The target was a type II toxin-antitoxin system RelE/ParE family toxin, with the sequence: MTLNVRYHPEALAELRAGVAWYEDRGAGLGDRFEGAVDEVIDTVLEWPELGAIWPGWDSIPVVRSRRVAGFPYRLVYLVQPAELVVLALAHDKRLPGYWRERAGA

The starting antibody Fv, numbered sequentially along each chain, was: VH: QVQLVQSGAEVKKPGSSVKVSCKASGYNFTRYTMSWVRQAPGQGLEYLGYIRVKVGITNYNDKFKGRVTITADKSTSTAYMELSSLRSEDTAVYYCARHKRTPKGKDEYVWGQGTMVTVSS VL: DVVMTQSPLSLPVTLGQPASISCRSSQSLYSSDFGTFLYWFQQRPGQSPRRLIYKVSNRDSGVPDRFSGSGSGTDFTLKISRVEAEDVGVYYCMQSLQAPYTFGQGTKLEIK

A model of the two together, with the target as the first chain:
């Protein structure tokens, strides 16, 4: 079963903002940031249950996260029967769990 | 099964514009970058630019910036490259190429068949 | 822009013999977290290009093991251990460390 990838609108906005910000800091850094996010998504598509459950998460569906290699971000996501839902591209300095309302059951 | 099918050859006059299409199939169109590369007769490969389809972010080679516009239509899985103010030196085969920019870089580059654009009086 | 310089530009080879193509970049292609952004493409006569090698030394699926890549920093090499008739074509190195992506001039390999 192949999962479709869907971004929450605010998660997509975070991705776009991060890409633009890094590209301003150095040629090719925006590309590398987006590529690192894509690699996390590829890993999750291959092994959907591998990411750590968000600490203290007690609702269904289970929310998981994985670090974006080389960048101070985590991909926050949940898995549904036919899709992988990206809830946030969470910068390490954001308040933990700020995206919680995006996981509406 | 991954396939990129480009629009047919074009003959254009100097000063006009050309828009080449690239229809994608066999993969998730929004998960990949679409690049455009051209090759003048007897010459090497020259990068024009790309679009990251998911976020709509484009990048253009400064040599062509202002003359090149790259777009994508997610509903038809089709990318477009438009080159304006054509000159005779723009005569070339234009390729689209799908790829993914991940740290591991595993995904294969897939190329369209090429579109010959001839600019002559 | 990152300049990619290939040598030789013309490479006549006797069938069954080795071939070696050099590529040099005007700046390091290395990134500490992501490896080295150096790629090799093959373009057979009348065909679209095909990627052979990604990230310096990794063969794409379906690429024969007689093709190998090596190098680091700014100096890279593509080797064919025993050239076959199907290897005729033009070979390009490419960097994708930063846009605009740039190619070497191409090396035309032909059987003499």
């Amino acid at each position: 079963m192949t999962l479709n990838v869907r971004y929450h609108p605010e998660a997509l906005a975070e991705l776009r903002a991060g890409v633009a910000w890094y590209e301003d800091r150095g040629a090719g850094l925006g590309d590398r940031f987006e590529g690192a996010v894509d690699e996390v998504i590829d890993t999750v598509l291959e092994w959907p249950e591998l990411g750590a459950i968000w600490p203290g998460w007690d609702s269904i569906p289970v929310v998981r996260s994985r670090r974006v290699a080389g960048f101070p971000y985590r991909l926050v996501y949940l898995v549904q029967p036919a899709e992988l839902v990206v809830l946030a591209l969470a910068h390490d300095k954001r308040l933990p769990g700020y995206w919680r309302e995006r996981a509406g059951a | 099964q991954v396939q990129l099918v480009q629009s047919g050859a074009e003959v254009k006059k100097p000063g006009s514009s050309v828009k080449v299409s690239c229809k994608a199939s066999g993969y998730n169109f929004t998960r990949y970058t679409m690049s455009w590369v051209r090759q003048a007769p007897g010459q090497g490969l020259e990068y024009l630019g790309y679009i990251r389809v998911k976020v709509g972010i484009t990048n253009y080679n400064d040599k062509f910036k202002g003359r090149v516009t790259i777009t994508a239509d997610k509903s038809t899985s089709t990318a477009y490259m438009e080159l304006s103010s054509l000159r005779s030196e723009d005569t070339a085969v234009y390729y689209c190429a799908r790829h993914k920019r991940t740290p591991k870089g595993k995904d294969e580059y897939v190329w369209g068949q090429g579109t010959m654009v001839t600019v002559s009086s | 822009d990152v300049v990619m310089t290939q040598s030789p530009l013309s490479l006549p080879v006797t069938l069954g013999q080795p071939a070696s193509i050099s590529c040099r970049s005007s700046q390091s292609l290395y990134s500490s977290d992501f490896g080295t952004f150096l790629y090799w493409f093959q373009q057979r006569p009348g065909q679209s290009p095909r990627r052979l090698i990604y990230k310096v030394s990794n063969r794409d699926s379906g690429v024969p093991d007689r093709f190998s890549g090596s190098g680091s920093g700014t100096d890279f090499t593509l080797k064919i251990s025993r050239v076959e008739a199907e290897d005729v074509g033009v070979y390009y190195c490419m960097q994708s460390l930063q846009a605009p992506y740039t190619f070497g001039q191409g090396t035309k390999l032909e059987i003499k």

All structures and binding effects described here were computed, and only experiments could confirm them.

The first step, light-chain D33S/F34E, decreased predicted affinity relative to the starting design, which remained the reference. Light-chain Phe34 had rested against target Arg32, Ala36 and Phe71, whereas the glutamate reached only Arg32, with which it formed a salt bridge. Light-chain Ser33 lost the aspartate's marginal contact with target Gly70. The new charge pair may have been poor compensation for the aromatic packing, although the effects of the two substitutions could not be separated.

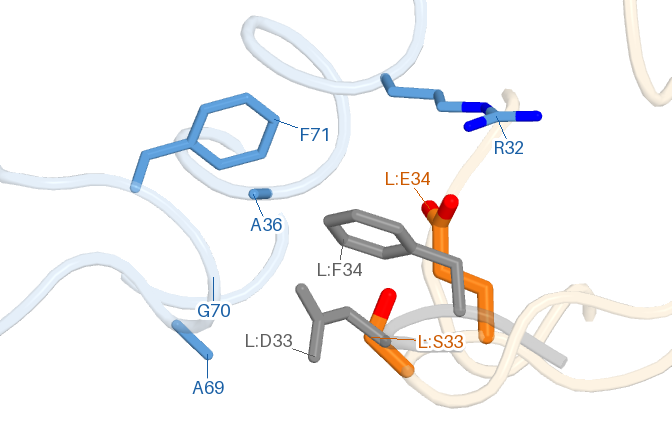
Light-chain D33S/F34E beside target Arg32, Ala36, Gly70 and Phe71, with old side chains in gray, new ones in orange and target residues in blue. Each close-up shows one of several predicted models, with close polar atoms joined by dashes; the description keeps to bonds found in a majority of the models.

Heavy-chain Y50H/V55Q underperformed by a wide margin in silico. In the reference, heavy-chain Tyr50 hydrogen-bonded to target Asp31, while heavy-chain Val55 lay against target Leu15 and Arg16 and made a backbone hydrogen bond to the latter. The variant could not be placed reliably on the target. A shorter histidine might have missed the aspartate, and a polar glutamine might have suited the valine's largely nonpolar site poorly.

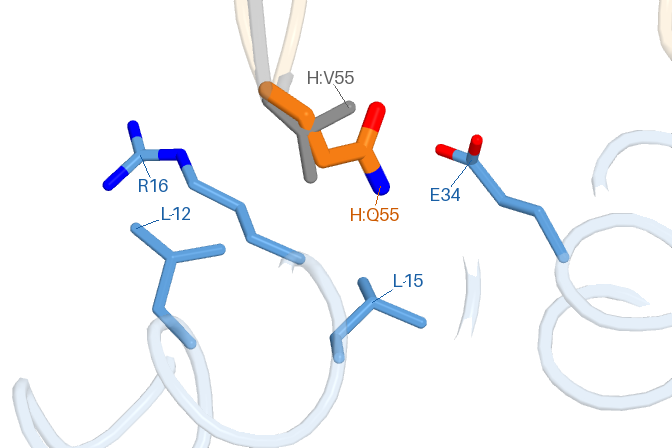
Heavy-chain V55Q, overlaid on the reference pose, near target Leu12, Leu15, Arg16 and Glu34.

The next step, heavy-chain R31V/V55Q, was predicted to be very harmful and gave no dependable model of the complex. Heavy-chain Arg31 had touched target Val5 and formed a salt bridge with target Asp42, which valine could not sustain. The recurrence of V55Q cast suspicion on the glutamine, but each time its companion substitution had also altered an interface residue.

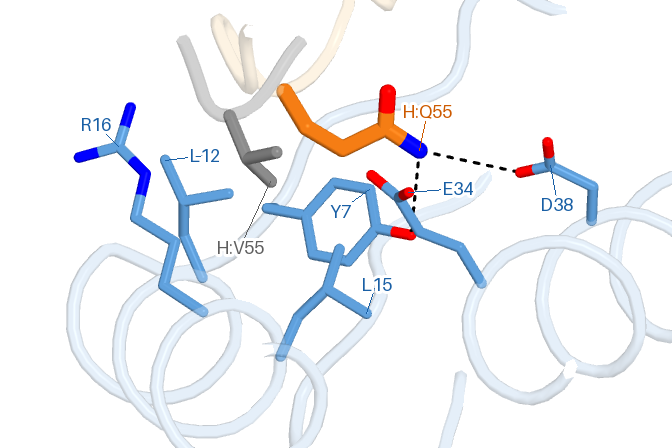
Heavy-chain V55Q among target Tyr7, Leu15, Arg16, Glu34 and Asp38.

With heavy-chain K54W and light-chain Y101K, predicted affinity decreased sharply. Heavy-chain Lys54 had packed against and hydrogen-bonded to target Tyr7 while pairing with target Asp38, and light-chain Tyr101 had hydrogen-bonded to target Asp31. No convincing binding mode emerged for the variant. Tryptophan removed a charge that complemented the acidic helix, and a flexible lysine may have been unable to stand in for the firmly positioned tyrosine hydroxyl.

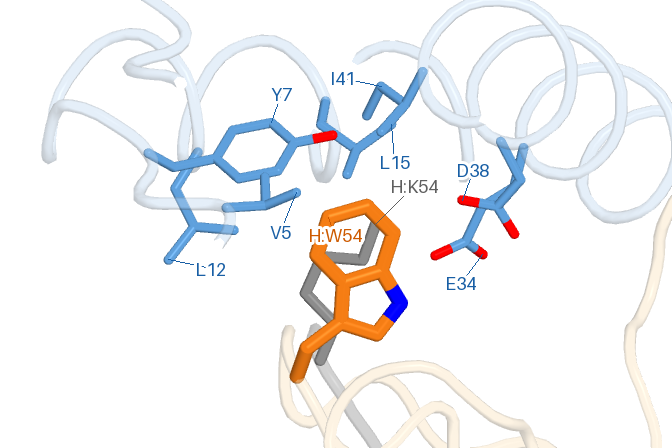
Heavy-chain K54W with target Tyr7, Leu12, Glu34 and Asp38.

Heavy-chain V55W/K104D greatly underperformed the reference in silico, and its contacts could not be assigned with confidence. Heavy-chain Lys104 had formed a salt bridge with target Glu39, so an aspartate plausibly turned attraction into repulsion. The tryptophan added considerable bulk beside target Leu15 and Arg16, but this step could not show whether that mattered.

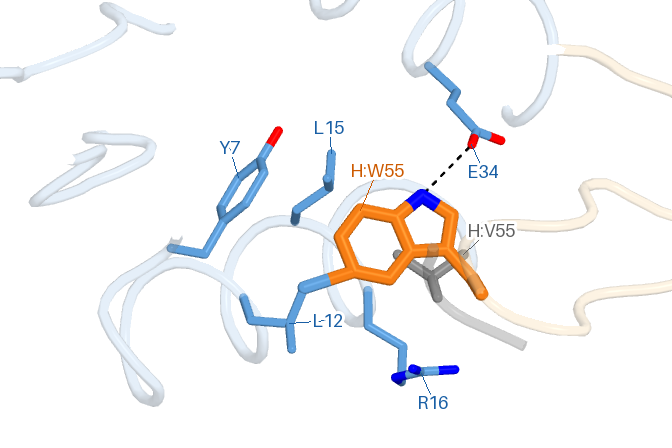
Heavy-chain V55W near target Leu12, Leu15, Arg16 and Glu34.

Heavy-chain T33S with light-chain S96G produced a large increase in predicted affinity, and this design became the reference. Neither original residue had made a stable contact with the target. Afterwards, heavy-chain Ser33 only grazed target Asp31, and light-chain Gly96 still made no lasting contact.

The differences lay elsewhere. Heavy-chain Tyr50 and Asn59 gained hydrogen bonds to target Glu23, and heavy-chain Ile57 reached target Ala20. Meanwhile, heavy-chain Lys54 lost its polar bonds to target Tyr7 and Asp38, and heavy-chain Arg101 lost its salt bridge to target Asp31. The smaller side chains may have let the surrounding loops settle differently against the helices, though neither substitution could be credited alone.

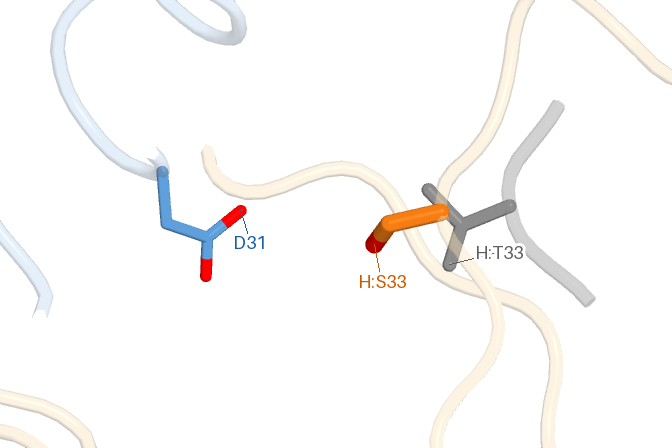
Heavy-chain T33S beside target Asp31.

On this new background, heavy-chain R31M/V55M was predicted to be strongly harmful. Heavy-chain Arg31 had engaged the target through the Asp38 backbone, Ile41 and a salt bridge to Asp42, whereas methionine met only Val5. Heavy-chain Met55 kept the valine's packing with target Leu15, Arg16 and Val19, adding Glu34 and a backbone hydrogen bond to Arg16. Heavy-chain Tyr50, however, lost its hydrogen bond to target Glu23 and its packing against Asp31. The losses apparently outweighed the gains, which included a restored salt bridge between heavy-chain Lys54 and target Asp38.

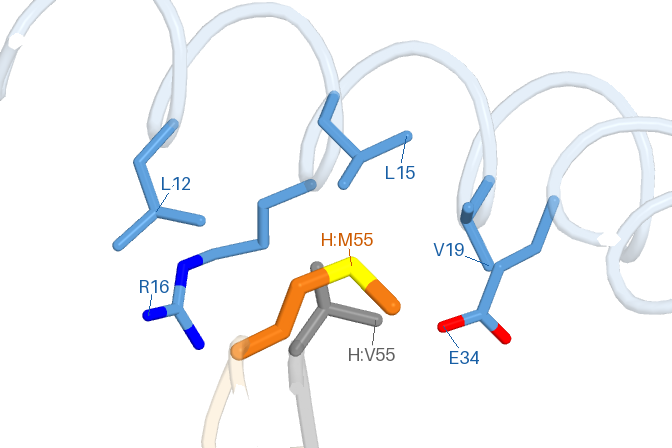
Heavy-chain V55M with target Leu15, Arg16, Val19 and Glu34.

Predicted affinity decreased steeply with light-chain D33P/Y101V, for which no trustworthy arrangement of the complex was obtained. Light-chain Asp33 had rested on target Gly70, and light-chain Tyr101 had hydrogen-bonded to target Asp31. Valine could not supply that bond, and proline may have distorted the first light-chain loop. Both replacements of this tyrosine thus accompanied large losses, although neither was tested alone.

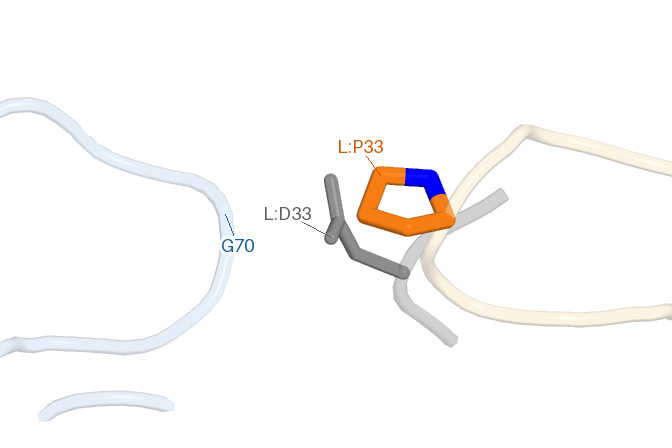
Light-chain D33P, overlaid on the reference pose, beside target Gly70.

Heavy-chain R31H/I57W underperformed markedly in silico. Heavy-chain His31 lay against target Asp38 and Ile41 but offered Asp42 a hydrogen bond in place of the arginine's salt bridge. Heavy-chain Trp57 retained the isoleucine's contacts with target Val19 and Ala20 and extended to Glu23. Elsewhere, heavy-chain Lys74 came close to the similarly charged target Arg16. Poorer electrostatics at either site could have cost more than the larger ring contributed.

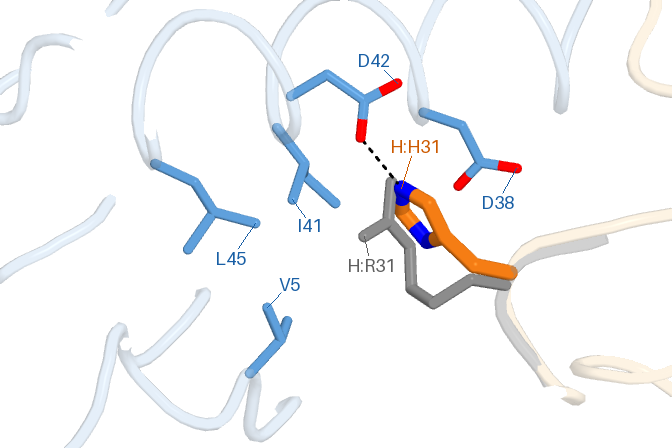
Heavy-chain R31H near target Val5, Asp38, Ile41 and Asp42.

Combining heavy-chain P103V with light-chain F34N was predicted to be highly harmful. Heavy-chain Pro103 had fitted against target Ala36, Glu39 and Ala69, while valine made only a backbone hydrogen bond to Glu39. Light-chain Phe34 had covered target Arg32 and Phe71, but asparagine found no stable partner. Both substitutions therefore stripped packing from neighbouring parts of the target, a likely reason for the decline that echoed the earlier polar replacement of this phenylalanine.

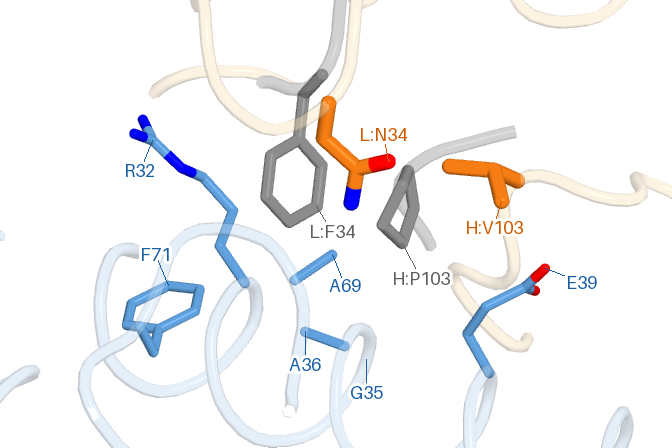
Heavy-chain P103V and light-chain F34N with target Arg32, Ala36, Glu39, Ala69 and Phe71.

Heavy-chain V55F/K104Y greatly decreased predicted affinity. Heavy-chain Phe55 stayed on target Leu15 and Arg16 but exchanged Val19 for Leu12, and the adjacent heavy-chain Lys54 left target Tyr7 and Leu12 for Glu34. Heavy-chain Tyr104 preserved the lysine's packing and backbone hydrogen bond with target Glu39 and also reached Ala69. Removing a positive charge near an acidic surface may have contributed, but these modest contact changes did not explain so large an effect.

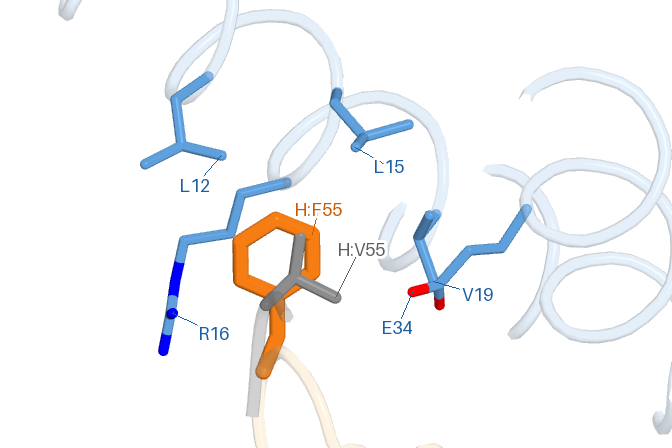
Heavy-chain V55F among target Leu12, Leu15, Arg16 and Val19.

The step introducing heavy-chain Y50R/K104R underperformed severely in silico and left the binding geometry unresolved. Heavy-chain Tyr50 had hydrogen-bonded to target Glu23 and leaned on Asp31, while heavy-chain Lys104 had contacted target Glu39. Since K104R conserved the charge, loss of the tyrosine was the likelier cause, though unproven. Nearby acidic residues were evidently no guarantee that arginine would fit.

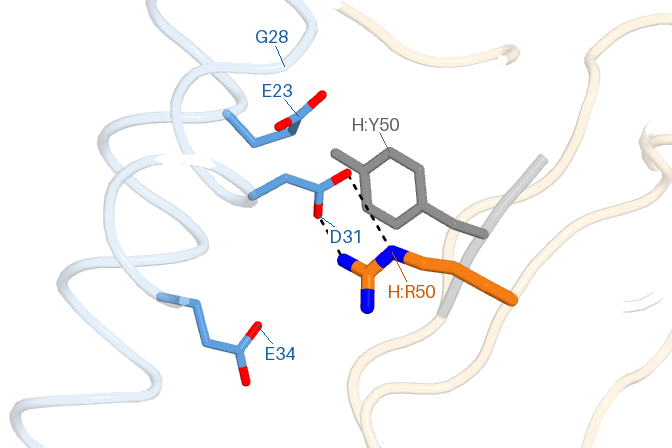
Heavy-chain Y50R with target Glu23, Gly28, Asp31 and Glu34.

Heavy-chain R52K/V55D was predicted to be very harmful, with no reliable placement on the target. Heavy-chain Arg52 had formed salt bridges with target Asp31, Glu34 and Asp38, a network that lysine might only partly maintain. The aspartate replacing heavy-chain Val55 would have brought a negative charge against target Leu15 and Val19 and near Glu34, probably incurring both a desolvation cost and repulsion.

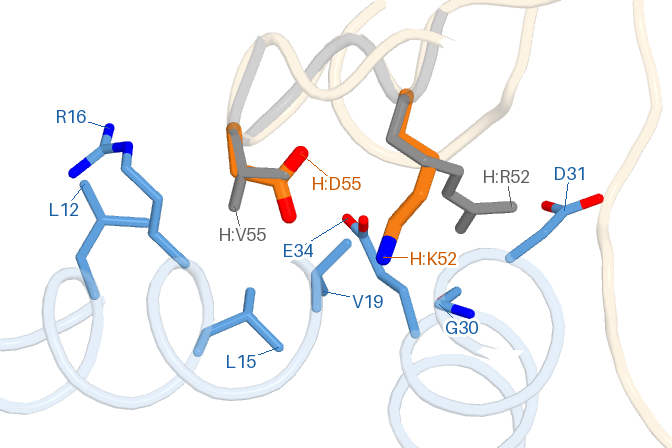
Heavy-chain R52K/V55D, overlaid on the reference pose, near target Leu15, Arg16, Val19, Asp31 and Glu34.

Heavy-chain R52K/V55W was predicted to be harmless but offered no clear gain, so the reference was retained. Heavy-chain Lys52 kept the salt bridges to target Asp31 and Glu34, while heavy-chain Lys100 took over the one to Asp38. Heavy-chain Trp55 preserved the valine's packing with target Leu15, Arg16 and Val19, spread onto Leu12 and Glu34, and hydrogen-bonded to that glutamate.

Because this variant differed from the preceding one only at heavy-chain position 55, tryptophan was clearly preferred to aspartate in this setting. The result also pointed toward K104D as the liability in the earlier heavy-chain V55W/K104D pair, although that had been built on a different reference.

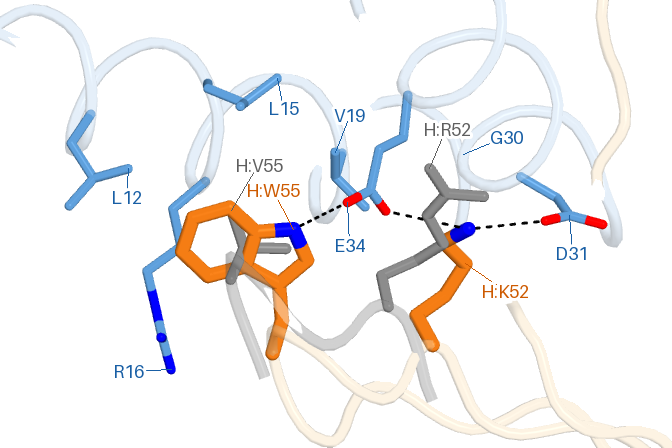
Heavy-chain R52K/V55W with target Leu12, Leu15, Arg16, Val19, Asp31 and Glu34.

A large decrease in predicted affinity followed heavy-chain R31S/K104P, and the variant's position on the target remained uncertain. A short, neutral serine could not reproduce the salt bridge between heavy-chain Arg31 and target Asp42. Proline, which lacks a backbone amide hydrogen and restricts loop shape, may also have disrupted the backbone hydrogen bond and packing that heavy-chain Lys104 had made with target Glu39.

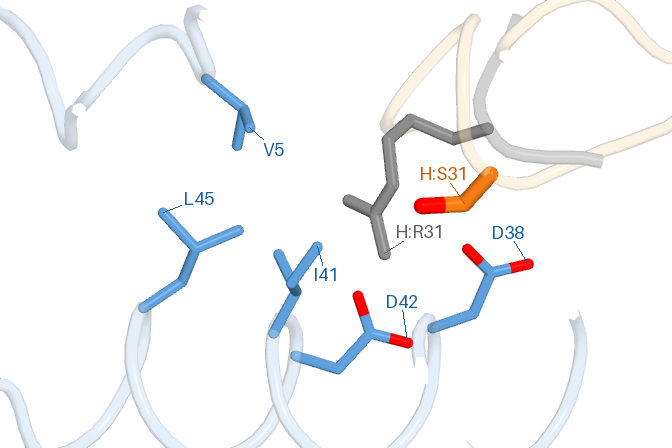
Heavy-chain R31S near target Val5, Asp38, Ile41 and Asp42.

Heavy-chain R52F with light-chain Q98G outperformed the reference in silico and replaced it. Heavy-chain Phe52 gave up the arginine's salt bridges and instead lay across target Val19, Glu23, Gly30 and Asp31. Light-chain Gln98 had only brushed target Ala27, and the glycine made no persistent contact.

The antibody also shifted on the target. Heavy-chain Tyr50 left target Asp31 and traded its hydrogen bond to Glu23 for packing, heavy-chain Lys54 regained its salt bridge to target Asp38, and light-chain Phe34 moved onto target Tyr22. The absence of a side chain at target Gly30 may have left a flat surface suited to an aromatic ring, but the gain could be assigned only to the pair of substitutions.

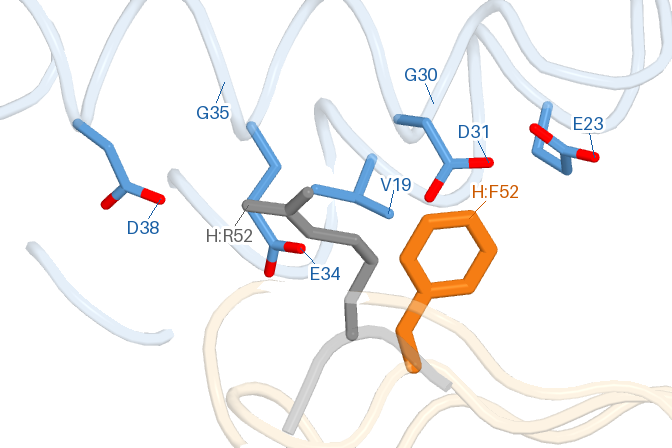
Heavy-chain R52F with target Val19, Glu23, Gly30, Asp31, Glu34 and Asp38.

This design was the best overall and far outperformed the starting antibody in silico. It carried heavy-chain T33S/R52F and light-chain S96G/Q98G, its interface was modelled with confidence, and its sequence was: VH: QVQLVQSGAEVKKPGSSVKVSCKASGYNFTRYSMSWVRQAPGQGLEYLGYIFVKVGITNYNDKFKGRVTITADKSTSTAYMELSSLRSEDTAVYYCARHKRTPKGKDEYVWGQGTMVTVSS VL: DVVMTQSPLSLPVTLGQPASISCRSSQSLYSSDFGTFLYWFQQRPGQSPRRLIYKVSNRDSGVPDRFSGSGSGTDFTLKISRVEAEDVGVYYCMQGLGAPYTFGQGTKLEIK

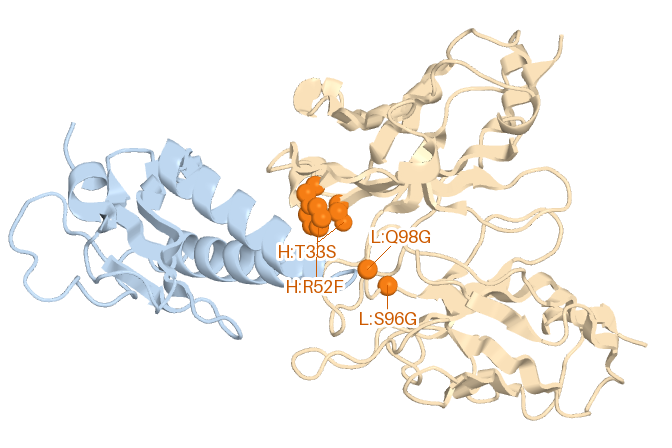
The final complex, with the target in pale blue, the antibody in pale orange and the side chains that differ from the start as orange spheres.

Taken together, the predictions favored positive charge and hydrogen-bonding groups along the target's acidic helix. In the final model, heavy-chain Arg31 paired with target Asp42, heavy-chain Lys54 and Arg101 paired with target Asp38, and heavy-chain Ser33 and His99 hydrogen-bonded to target Asp31. The neighbouring helix, from target Leu15 to Glu23, was met by aromatic rings at heavy-chain positions 50 and 52 and aliphatic side chains at 55 and 57, with tryptophan tolerated at 55 alongside R52K. Light-chain Phe34 and Phe37 covered the region between target Tyr22 and Leu29, light-chain Tyr101 hydrogen-bonded to target Glu23, and light-chain Tyr39 and Gly96 held the backbone of target Ala27. Both favorable steps introduced a glycine into the third light-chain loop.

The predictions disfavored variants that removed the charge at heavy-chain position 31, 54 or 104, placed glutamine or aspartate at heavy-chain position 55, made light-chain position 34 polar, or replaced heavy-chain Tyr50 or light-chain Tyr101. Because the substitutions came in pairs, most of these individual preferences remained inferences. Overall, the models favored keeping basic residues opposite target Asp38 and Asp42, aromatic and aliphatic packing on the adjoining helix and turn, and small residues at heavy-chain position 33 and light-chain positions 96 and 98.